Designing an antibody Fv against a PIN domain-containing protein

Target, a PIN domain-containing protein from the Terrabacteria group: MPAKVVDASVLGAIVFREPRAAEAVALLQDSDLYAPELMAYELSHIAQKKSILFPSQFNAFQLALEAAMSMDIRWRDARHPAVLRLALETGLTTYDACYLYLSRLLGAELATFDERLLRAT

Starting heavy chain (HC) and light chain (LC), each numbered sequentially: VH: QVQLVQSGAEVKKPGASVKVSCKASGYTYTFIIINWVRQATGQGLEWMGGMNLNSGVAGYAQKFQGRVTMTTNTAISTAYMELSSLRSEDTAVYYCVRDRRTFFGKSISFYLGPWGQGTLVTVSS VL: QSVLTQPPSASGTPGQRVTISCSGSSSNIGAFGASWYQQLPGTAPKLLIYSNNKRPSGVPDRFSGSKSGTSASLAIGGLQSEDEADYYCAAAGNSPSEGWVFGGGTRLTVL

The two are predicted to dock like this:
Amino acid sequence: MPAKVVDASVLGAIVFREPRAAEAVALLQDSDLYAPELMAYELSHIAQKKSILFPSQFNAFQLALEAAMSMDIRWRDARHPAVLRLALETGLTTYDACYLYLSRLLGAELATFDERLLRAT
Amino acid sequence: QVQLVQSGAEVKKPGASVKVSCKASGYTYTFIIINWVRQATGQGLEWMGGMNLNSGVAGYAQKFQGRVTMTTNTAISTAYMELSSLRSEDTAVYYCVRDRRTFFGKSISFYLGPWGQGTLVTVSS
Amino acid sequence: QSVLTQPPSASGTPGQRVTISCSGSSSNIGAFGASWYQQLPGTAPKLLIYSNNKRPSGVPDRFSGSKSGTSASLAIGGLQSEDEADYYCAAAGNSPSEGWVFGGGTRLTVL
């Protein structure tokens, strides 16, 4: 199975049923999924923003987040000094650069909707 | 394998409440979502809501918001669905069913199963 | 009305191949695919097909499924008298608060 590094833009589209969900499912199917632990915080932040915007749906967003955290994702740590160097080379933030770092470390395709990340691959 | 066993049939009058139980067994997971789906006689399936059996977090279909409450007793691995202010159109078979949002191998899959055996709730005056 | 559209009935003779359609939208079947359930008289639904075309263990290979765009199809080859049942398609709904959507069901008669 091909390895893919996934970010919150792609996984969040599936979990929270966003308009790009079909594209996200196509990007991730039949793949071993890897992510830095940062993605868990990014998904939680997405759930927070949605809950503020739609407070009557808070329980549904919480349930969706719980479902996402149960997925078979291979969480990996980033080497922070290497991520810093990569961020400086690419002009990405270190938050974005950790995804690119992991993609290069594993030789894995990066599944993202973020245009800056896509251009850096 | 996960098995879901529901409480027995109920007869209720309009305006009453009913509480149906669904006991889950045969699982080792810390994360199980149980949905409730009802079916009026000769009719289709209607999703009512779902909950995480372990956390007790529940989300409800808009049609049932305010009338349905889903709870859990984690000590006995049992989910409950309570429907209040019953009307004759609430007469249906009520199913609990496991919501599978995780994965066979590496595919992302959304499907339902296994199903409980169903609980007939009859609302008549 | 059901969110997913199925024909209310279908029929075939033993040994024939029958197909049952299920029409949805980009927000349900298009995004998340479809699953199919067989309901024999007086019983709970049973999972028949998931992820459009995958069979769980114990489902005969004469049952198959497919998806095209926003529509799904169930095919039953080598039709047998015990296949007489109601068949439902389902998909994840448009949002976490819209959980699941179902077709209206198709009653299959084996002549």

All structures and effects on binding here are computed predictions, plausible but never measured.

1. We replace HC Ser55 with Gly, HC Phe110 with Ile, LC Ala92 with Pro and LC Asn94 with His. This variant is predicted to lose much affinity relative to the starting design, our first incumbent. In the incumbent, HC Ser55 hydrogen-bonds to target Glu66, HC Phe110 rests on target Ile14, and both LC residues graze target Arg17. The variant cannot be placed reliably on the target, so the cause stays unknown.

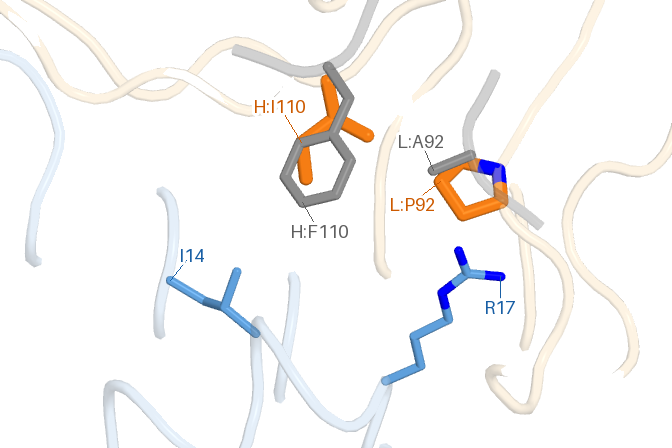
HC Phe110 to Ile and LC Ala92 to Pro, with old side chains gray, new ones orange, and target Ile14 and Arg17 blue. In every panel, a dashed line is a polar contact in that particular model; a bond that most other predictions lack is treated as absent in the text.

2. For HC Phe103 to Tyr and LC Phe32 to Tyr, predicted affinity is about flat, and the incumbent stays. In CDR-H3, HC Tyr103 keeps target Met71 and adds Leu33. In CDR-L1, LC Tyr32 keeps target Arg17 and Ala21, and now touches Ile14 and hydrogen-bonds to its backbone. Tyrosine preserves the ring while adding a hydroxyl, yet the extra contacts bring no clear benefit.

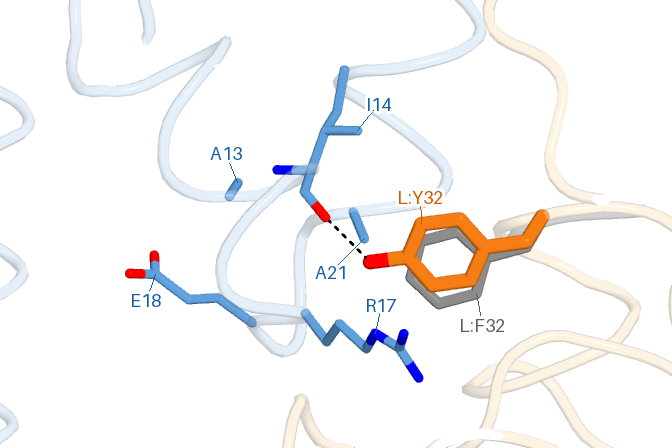
LC Phe32 to Tyr beside target Ile14, Arg17 and Ala21.

3. After HC Phe31 to Met, LC Gly30 to Ala, LC Pro96 to Met and LC Ser97 to Tyr, the binder shows a modelled loss in affinity. HC Met31 loses target Glu66, LC Met96 loses target Phe16 and Ala64, and the backbone of LC Ser95 releases target Arg17. LC Tyr97 shifts its hydrogen bonding from target Gln57 to Ser56, while LC position 30 still only skims target Ala22. The losses probably outweigh the new bonding.

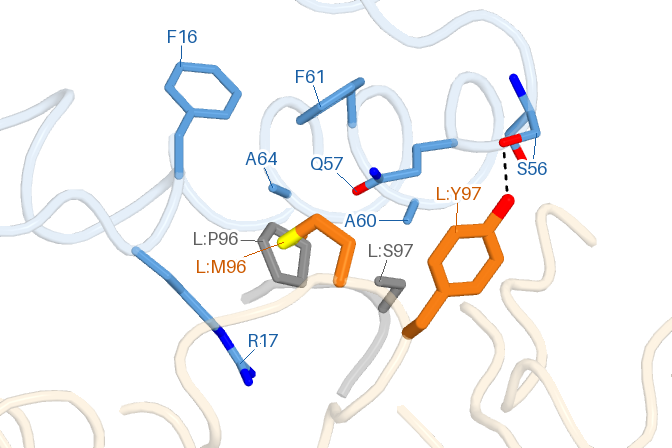
LC Pro96 to Met and LC Ser97 to Tyr near target Phe16, Arg17, Ser56, Gln57 and Ala64.

4. The variant with HC Val57 to Ile, HC Phe103 to Tyr, LC Phe32 to Tyr and LC Ala92 to Leu is predicted to gain affinity, and becomes the incumbent. LC Leu92 lies against target Arg17, which alanine hardly reached. HC Ile57 keeps target Gln62 and Leu63 but leaves Glu66. HC Tyr103 now meets target Ile14, Val15, Ala67 and Ala68 as well as Met71, and LC Tyr32 again bonds to target Ile14. Since the tyrosines alone were neutral in trial 2, the gain likely requires HC Ile57, LC Leu92 or both.

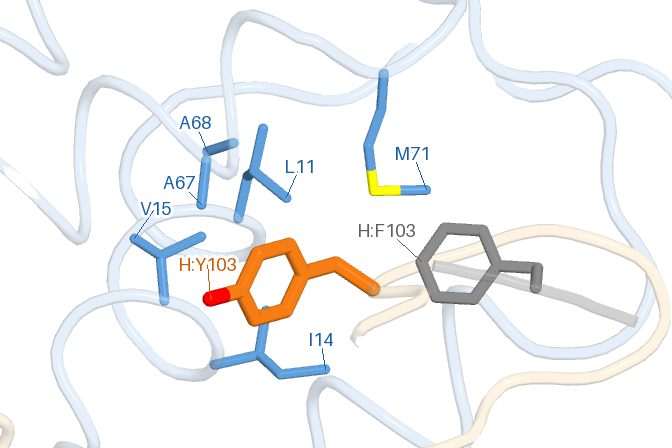
HC Phe103 to Tyr among target Ile14, Val15, Ala67, Ala68 and Met71, with the old binder laid onto the new pose.

5. For HC Ile32 to Leu, HC Thr102 to Gly, HC Lys106 to Gly and LC Pro96 to Leu, computed affinity is up, and all four are carried forward. HC position 106 trades target Met1 and Gln29 for backbone pairing with Asp30 and Ser31. HC Tyr103 leaves target Ile14, Val15 and Ala67 for Leu33 and the Ser31 backbone. The glycines may let CDR-H3 settle differently, although HC Gly102 nearly loses target Met71. LC Leu96 exchanges target Phe16 for Ala64, and HC position 32 still has no stable contact. No single replacement can take the credit.

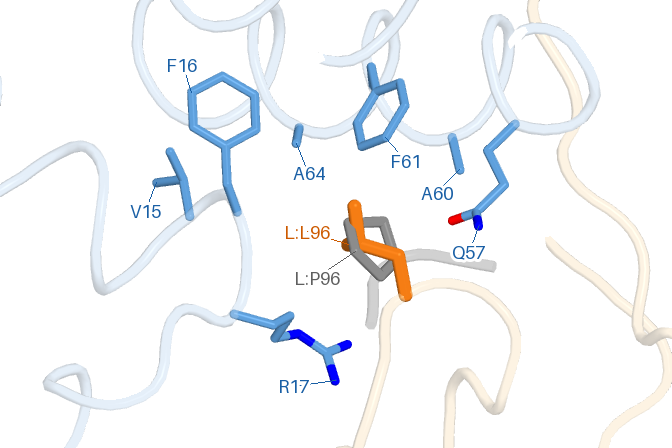
LC Pro96 to Leu near target Phe16, Arg17, Ala60, Phe61 and Ala64.

6. After HC Phe31 to Leu, HC Gly106 to Asn, LC Ala31 to His and LC Leu96 to Ser, the binder shows a large predicted loss in affinity. In the incumbent, HC Phe31 covers target Glu66, Ala67 and Ser70, LC Ala31 fits against target Ala21 and Ala22, and the other two hold the contacts just described. No dependable complex emerges for the variant, perhaps because several separate footholds change at once.

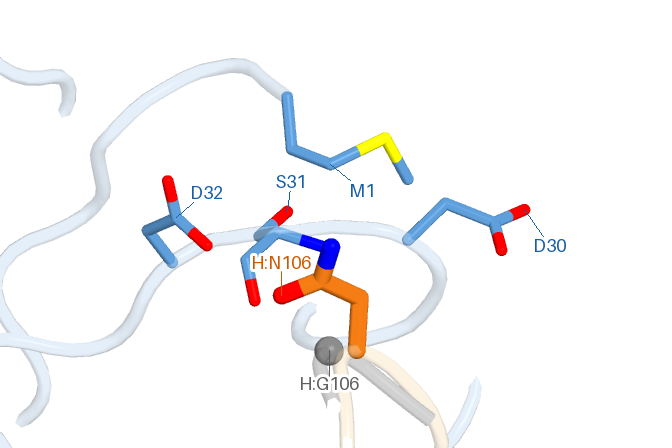
HC Gly106 to Asn beside target Met1, Asp30, Ser31 and Asp32.

7. The variant with HC Gly105 to Arg and HC Ile108 to Leu is expected to roughly keep the incumbent's affinity, and is not adopted. HC Arg105 only brushes target Met1 and forms no salt bridge with nearby Asp72. HC Leu108 retains target Val25 and the backbone bond to Gln29 but loses Leu28, whose backbone now bonds to HC Tyr103. Such exchanges may cancel out.

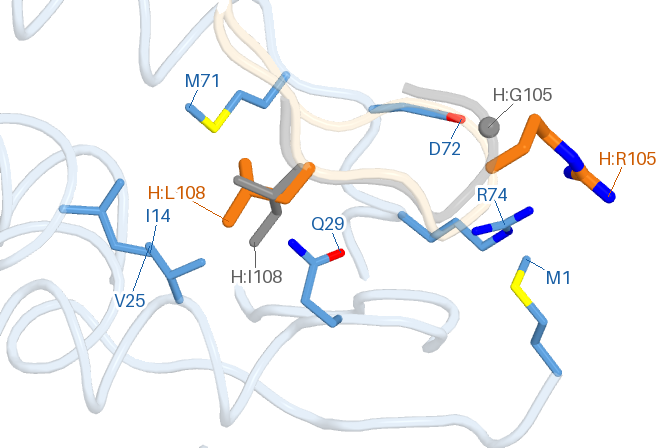
HC Ile108 to Leu and HC Gly105 to Arg near target Met1, Val25, Gln29 and Asp72.

8. For HC Ser107 to Ala and LC Gly30 to Ala, predicted affinity is down. Both positions are peripheral before and after, the first near target Gln29 and the second near target Ala22. However, HC Gly106 loses its bond to target Ser31, and HC Ile108 loses target Leu28. An indirect effect on the loop is possible, but the same losses were tolerated in trial 7, so the contacts do not fully explain the result.

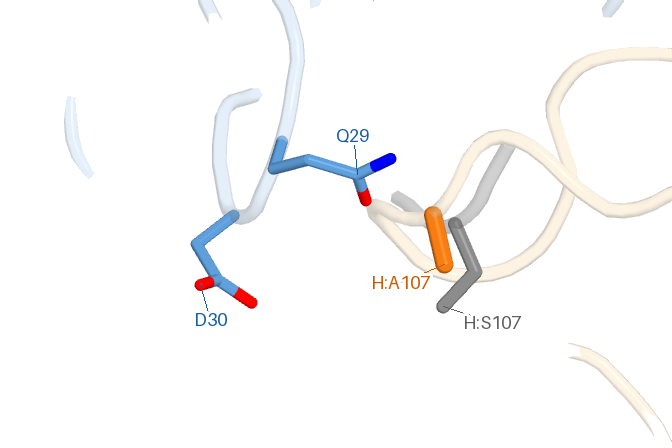
HC Ser107 to Ala beside target Gln29 and Asp30.

9. After HC Tyr103 to Ala and LC Gly99 to Met, the binder shows a computed loss in affinity. The incumbent's HC Tyr103 lies against target Leu33, Met71 and Asp72 and hydrogen-bonds to the backbone of Ser31, Leu33 and Asp72. Alanine keeps only the packing against Leu33. LC position 99 makes only glancing contact either way, so removing the tyrosine is the likelier cause.

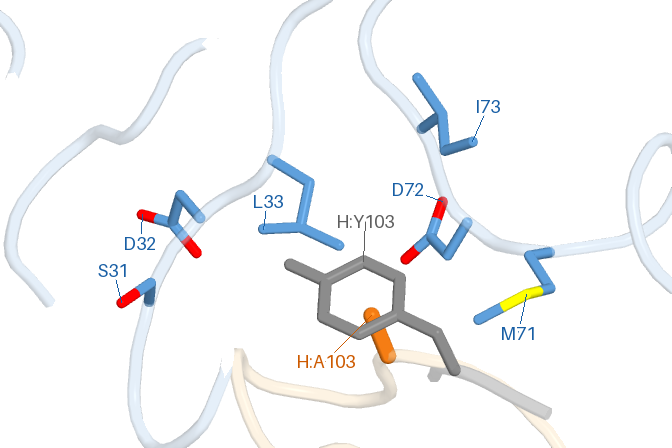
HC Tyr103 to Ala among target Ser31, Leu33, Met71 and Asp72.

10. The variant with HC Ser55 to Asp, HC Tyr103 to His, HC Ile108 to Leu and LC Gly93 to Ala is predicted to lose affinity. HC Asp55 puts a negative charge beside target Glu66, where serine offered a hydrogen bond. The shorter HC His103 no longer bonds to target Leu33, and HC Leu108 again loses target Leu28. LC Ala93 preserves the backbone bond to target Arg17. Repulsion and lost bonding plausibly outweigh a new salt bridge between LC Lys54 and target Asp30.

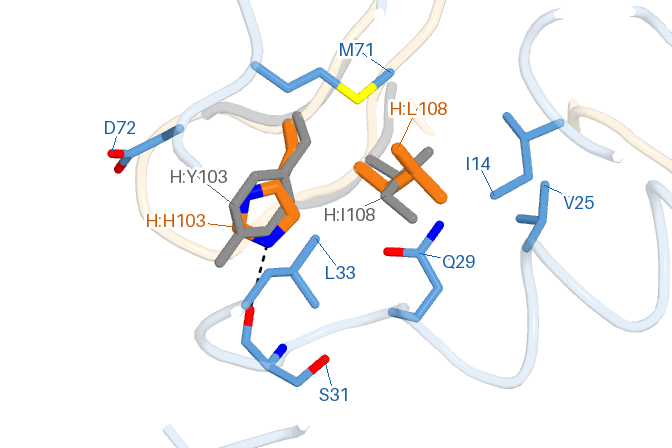
HC Tyr103 to His and HC Ile108 to Leu near target Val25, Gln29, Ser31, Leu33 and Asp72.

11. For HC Phe31 to Gln, HC Ile108 to Ser, HC Phe110 to Leu and LC Ala31 to Ile, modelled affinity is sharply down. HC Gln31 scarcely reaches the helix that phenylalanine covered, HC Ser108 abandons target Val25, Leu28 and Gln29, and HC Leu110 loses target Ile14. LC Ile31 still meets target Ala21 and Ala22. The loss of heavy-chain hydrophobic packing is the probable explanation.

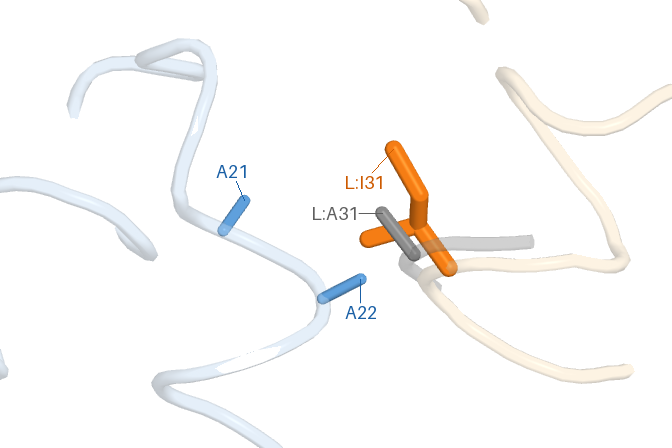
LC Ala31 to Ile beside target Ala21 and Ala22.

12. After HC Phe31 to Ile, HC Asn52 to Phe, HC Tyr103 to Asp and HC Phe104 to Tyr, the binder shows a large predicted loss in affinity. HC Ile31 slips from target Glu66 and Ala67 toward Met69, and HC Phe52 substitutes packing for a hydrogen bond to target Glu66. HC Asp103 gives up the tyrosine's network and merely grazes target Asp72, itself acidic. HC position 104 remains marginal, so the other three are the likelier causes.

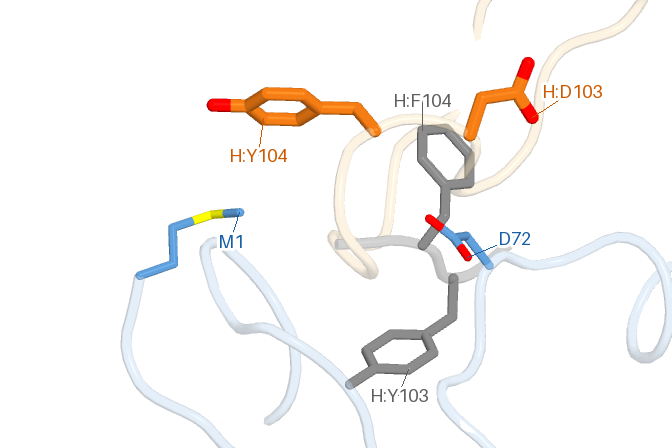
HC Tyr103 to Asp and HC Phe104 to Tyr near target Met1 and Asp72, with the old binder laid onto the new pose.

13. The variant with HC Ile57 to Trp and LC Leu92 to Glu is expected to lose much of the incumbent's affinity. HC Trp57 reaches target Phe58 but leaves Leu63. LC Glu92 stays against target Arg17 and adds a salt bridge. The contacts do not explain so large a drop, though tryptophan may be too bulky, or stripping water from glutamate may cost more than the ion pair returns.

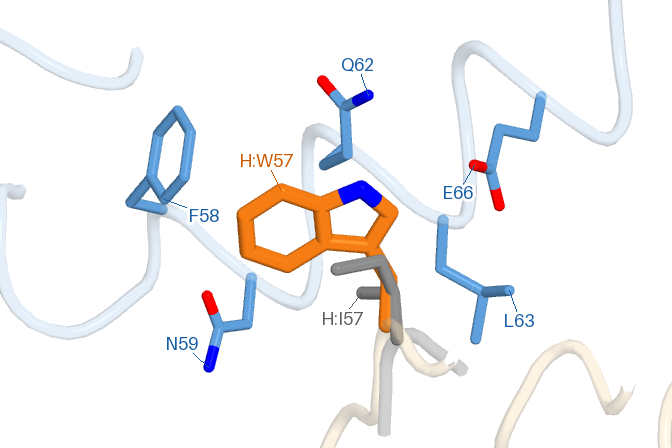
HC Ile57 to Trp beside target Phe58, Asn59, Gln62 and Leu63.

14. For HC Tyr103 to Trp and HC Phe104 to Arg, computed affinity is down. HC Trp103 retains only packing against target Asp72, losing Leu33, Met71 and the hydrogen bonds. HC Arg104 has no lasting contact, where phenylalanine had little. A larger ring appears to be no substitute for the shape and hydroxyl of tyrosine.

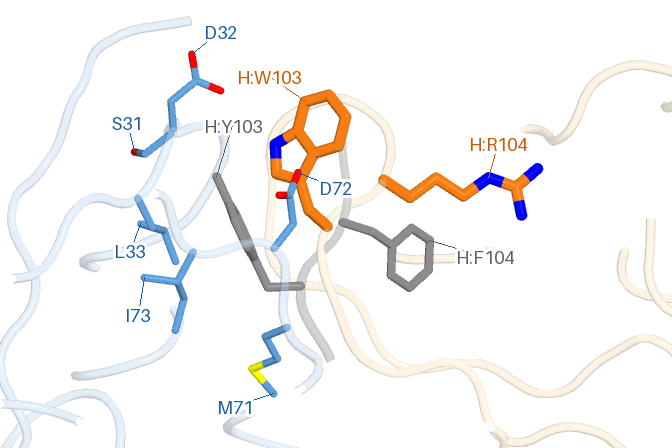
HC Tyr103 to Trp and HC Phe104 to Arg near target Ser31, Leu33, Met71 and Asp72.

15. After HC Ile57 to Leu and HC Tyr103 to Arg, the binder shows a modelled loss in affinity. HC Arg103 forms a salt bridge with target Asp72 and still bonds to the Ser31 backbone, but loses Met71 and the bond to Leu33. HC Leu57 loses target Asn59. Either replacement may be responsible, and the charge pair apparently does not compensate.

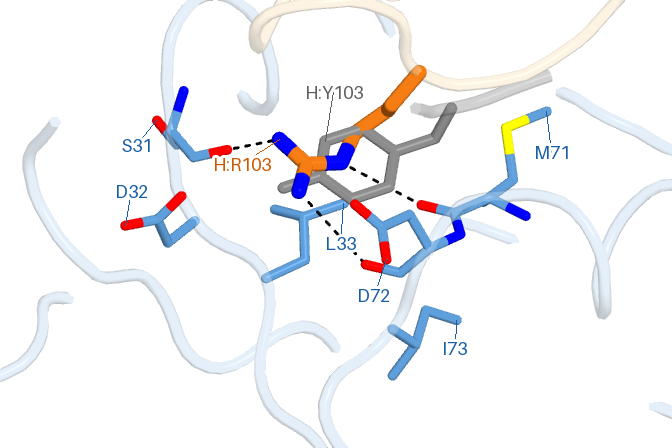
HC Tyr103 to Arg among target Ser31, Leu33, Met71 and Asp72.

16. The variant with HC Arg101 to Ser and LC Asn94 to Ser is predicted to gain affinity, and becomes the incumbent. HC Arg101 touched target Ala67 but held a positive charge near Arg17, whereas serine makes no stable contact. LC position 94 remains at the fringe of target Arg17. The LC Gly99 backbone now bonds to target Arg17, HC Ile108 gains target Ile14, and HC Phe110 gains target Val25, although HC Ala58 and HC Gly106 lose their backbone bonds to the target. Relief of repulsion is a reasonable inference, but neither replacement is tested alone.

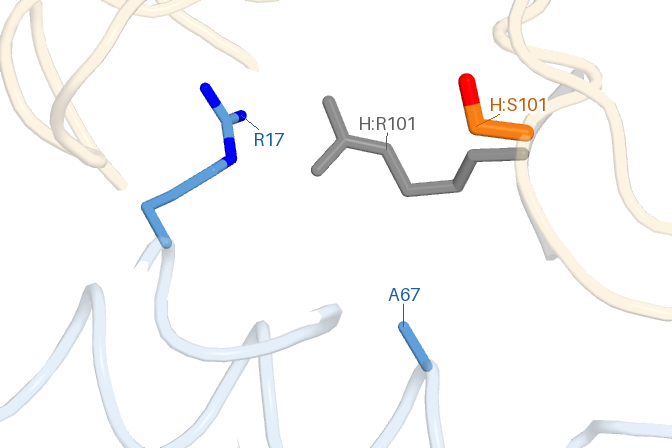
HC Arg101 to Ser near target Arg17 and Ala67.

The best design combines the replacements of trials 4, 5 and 16, and is predicted to bind far better than the start: VH: QVQLVQSGAEVKKPGASVKVSCKASGYTYTFLIINWVRQATGQGLEWMGGMNLNSGIAGYAQKFQGRVTMTTNTAISTAYMELSSLRSEDTAVYYCVRDRSGYFGGSISFYLGPWGQGTLVTVSS VL: QSVLTQPPSASGTPGQRVTISCSGSSSNIGAYGASWYQQLPGTAPKLLIYSNNKRPSGVPDRFSGSKSGTSASLAIGGLQSEDEADYYCAALGSSLSEGWVFGGGTRLTVL

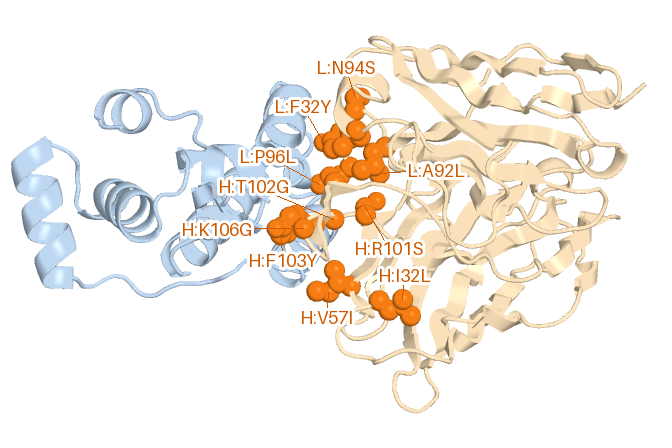
The whole final complex, with the target pale blue, the binder pale orange, and side chains that differ from the start as orange spheres.

The predictions favor surrounding target Arg17 with uncharged groups: packing from LC Tyr32, Leu92 and Leu96, and backbone hydrogen bonds from LC Gly93, Ser95 and Gly99. Nearby, they favor hydrophobic HC Ile108 and Phe110 over target Ile14 and Val25. Along the target helix from Asn59 to Ser70, the preferred set is aromatic HC Phe31, medium-sized aliphatic HC Ile57, and neutral polar HC Asn52 and Ser55 bonding to target Glu66. At HC position 103 they favor tyrosine, which joins packing against target Leu33 and Met71 with hydrogen bonds to the target backbone.

They argue against positive charge near target Arg17, negative charge near target Glu66, and smaller or more polar side chains at the heavy chain's hydrophobic contacts. No variant that adds a salt bridge or replaces HC Tyr103 improves predicted affinity. Because replacements always come in groups, these preferences are firmer for combinations than for any one residue.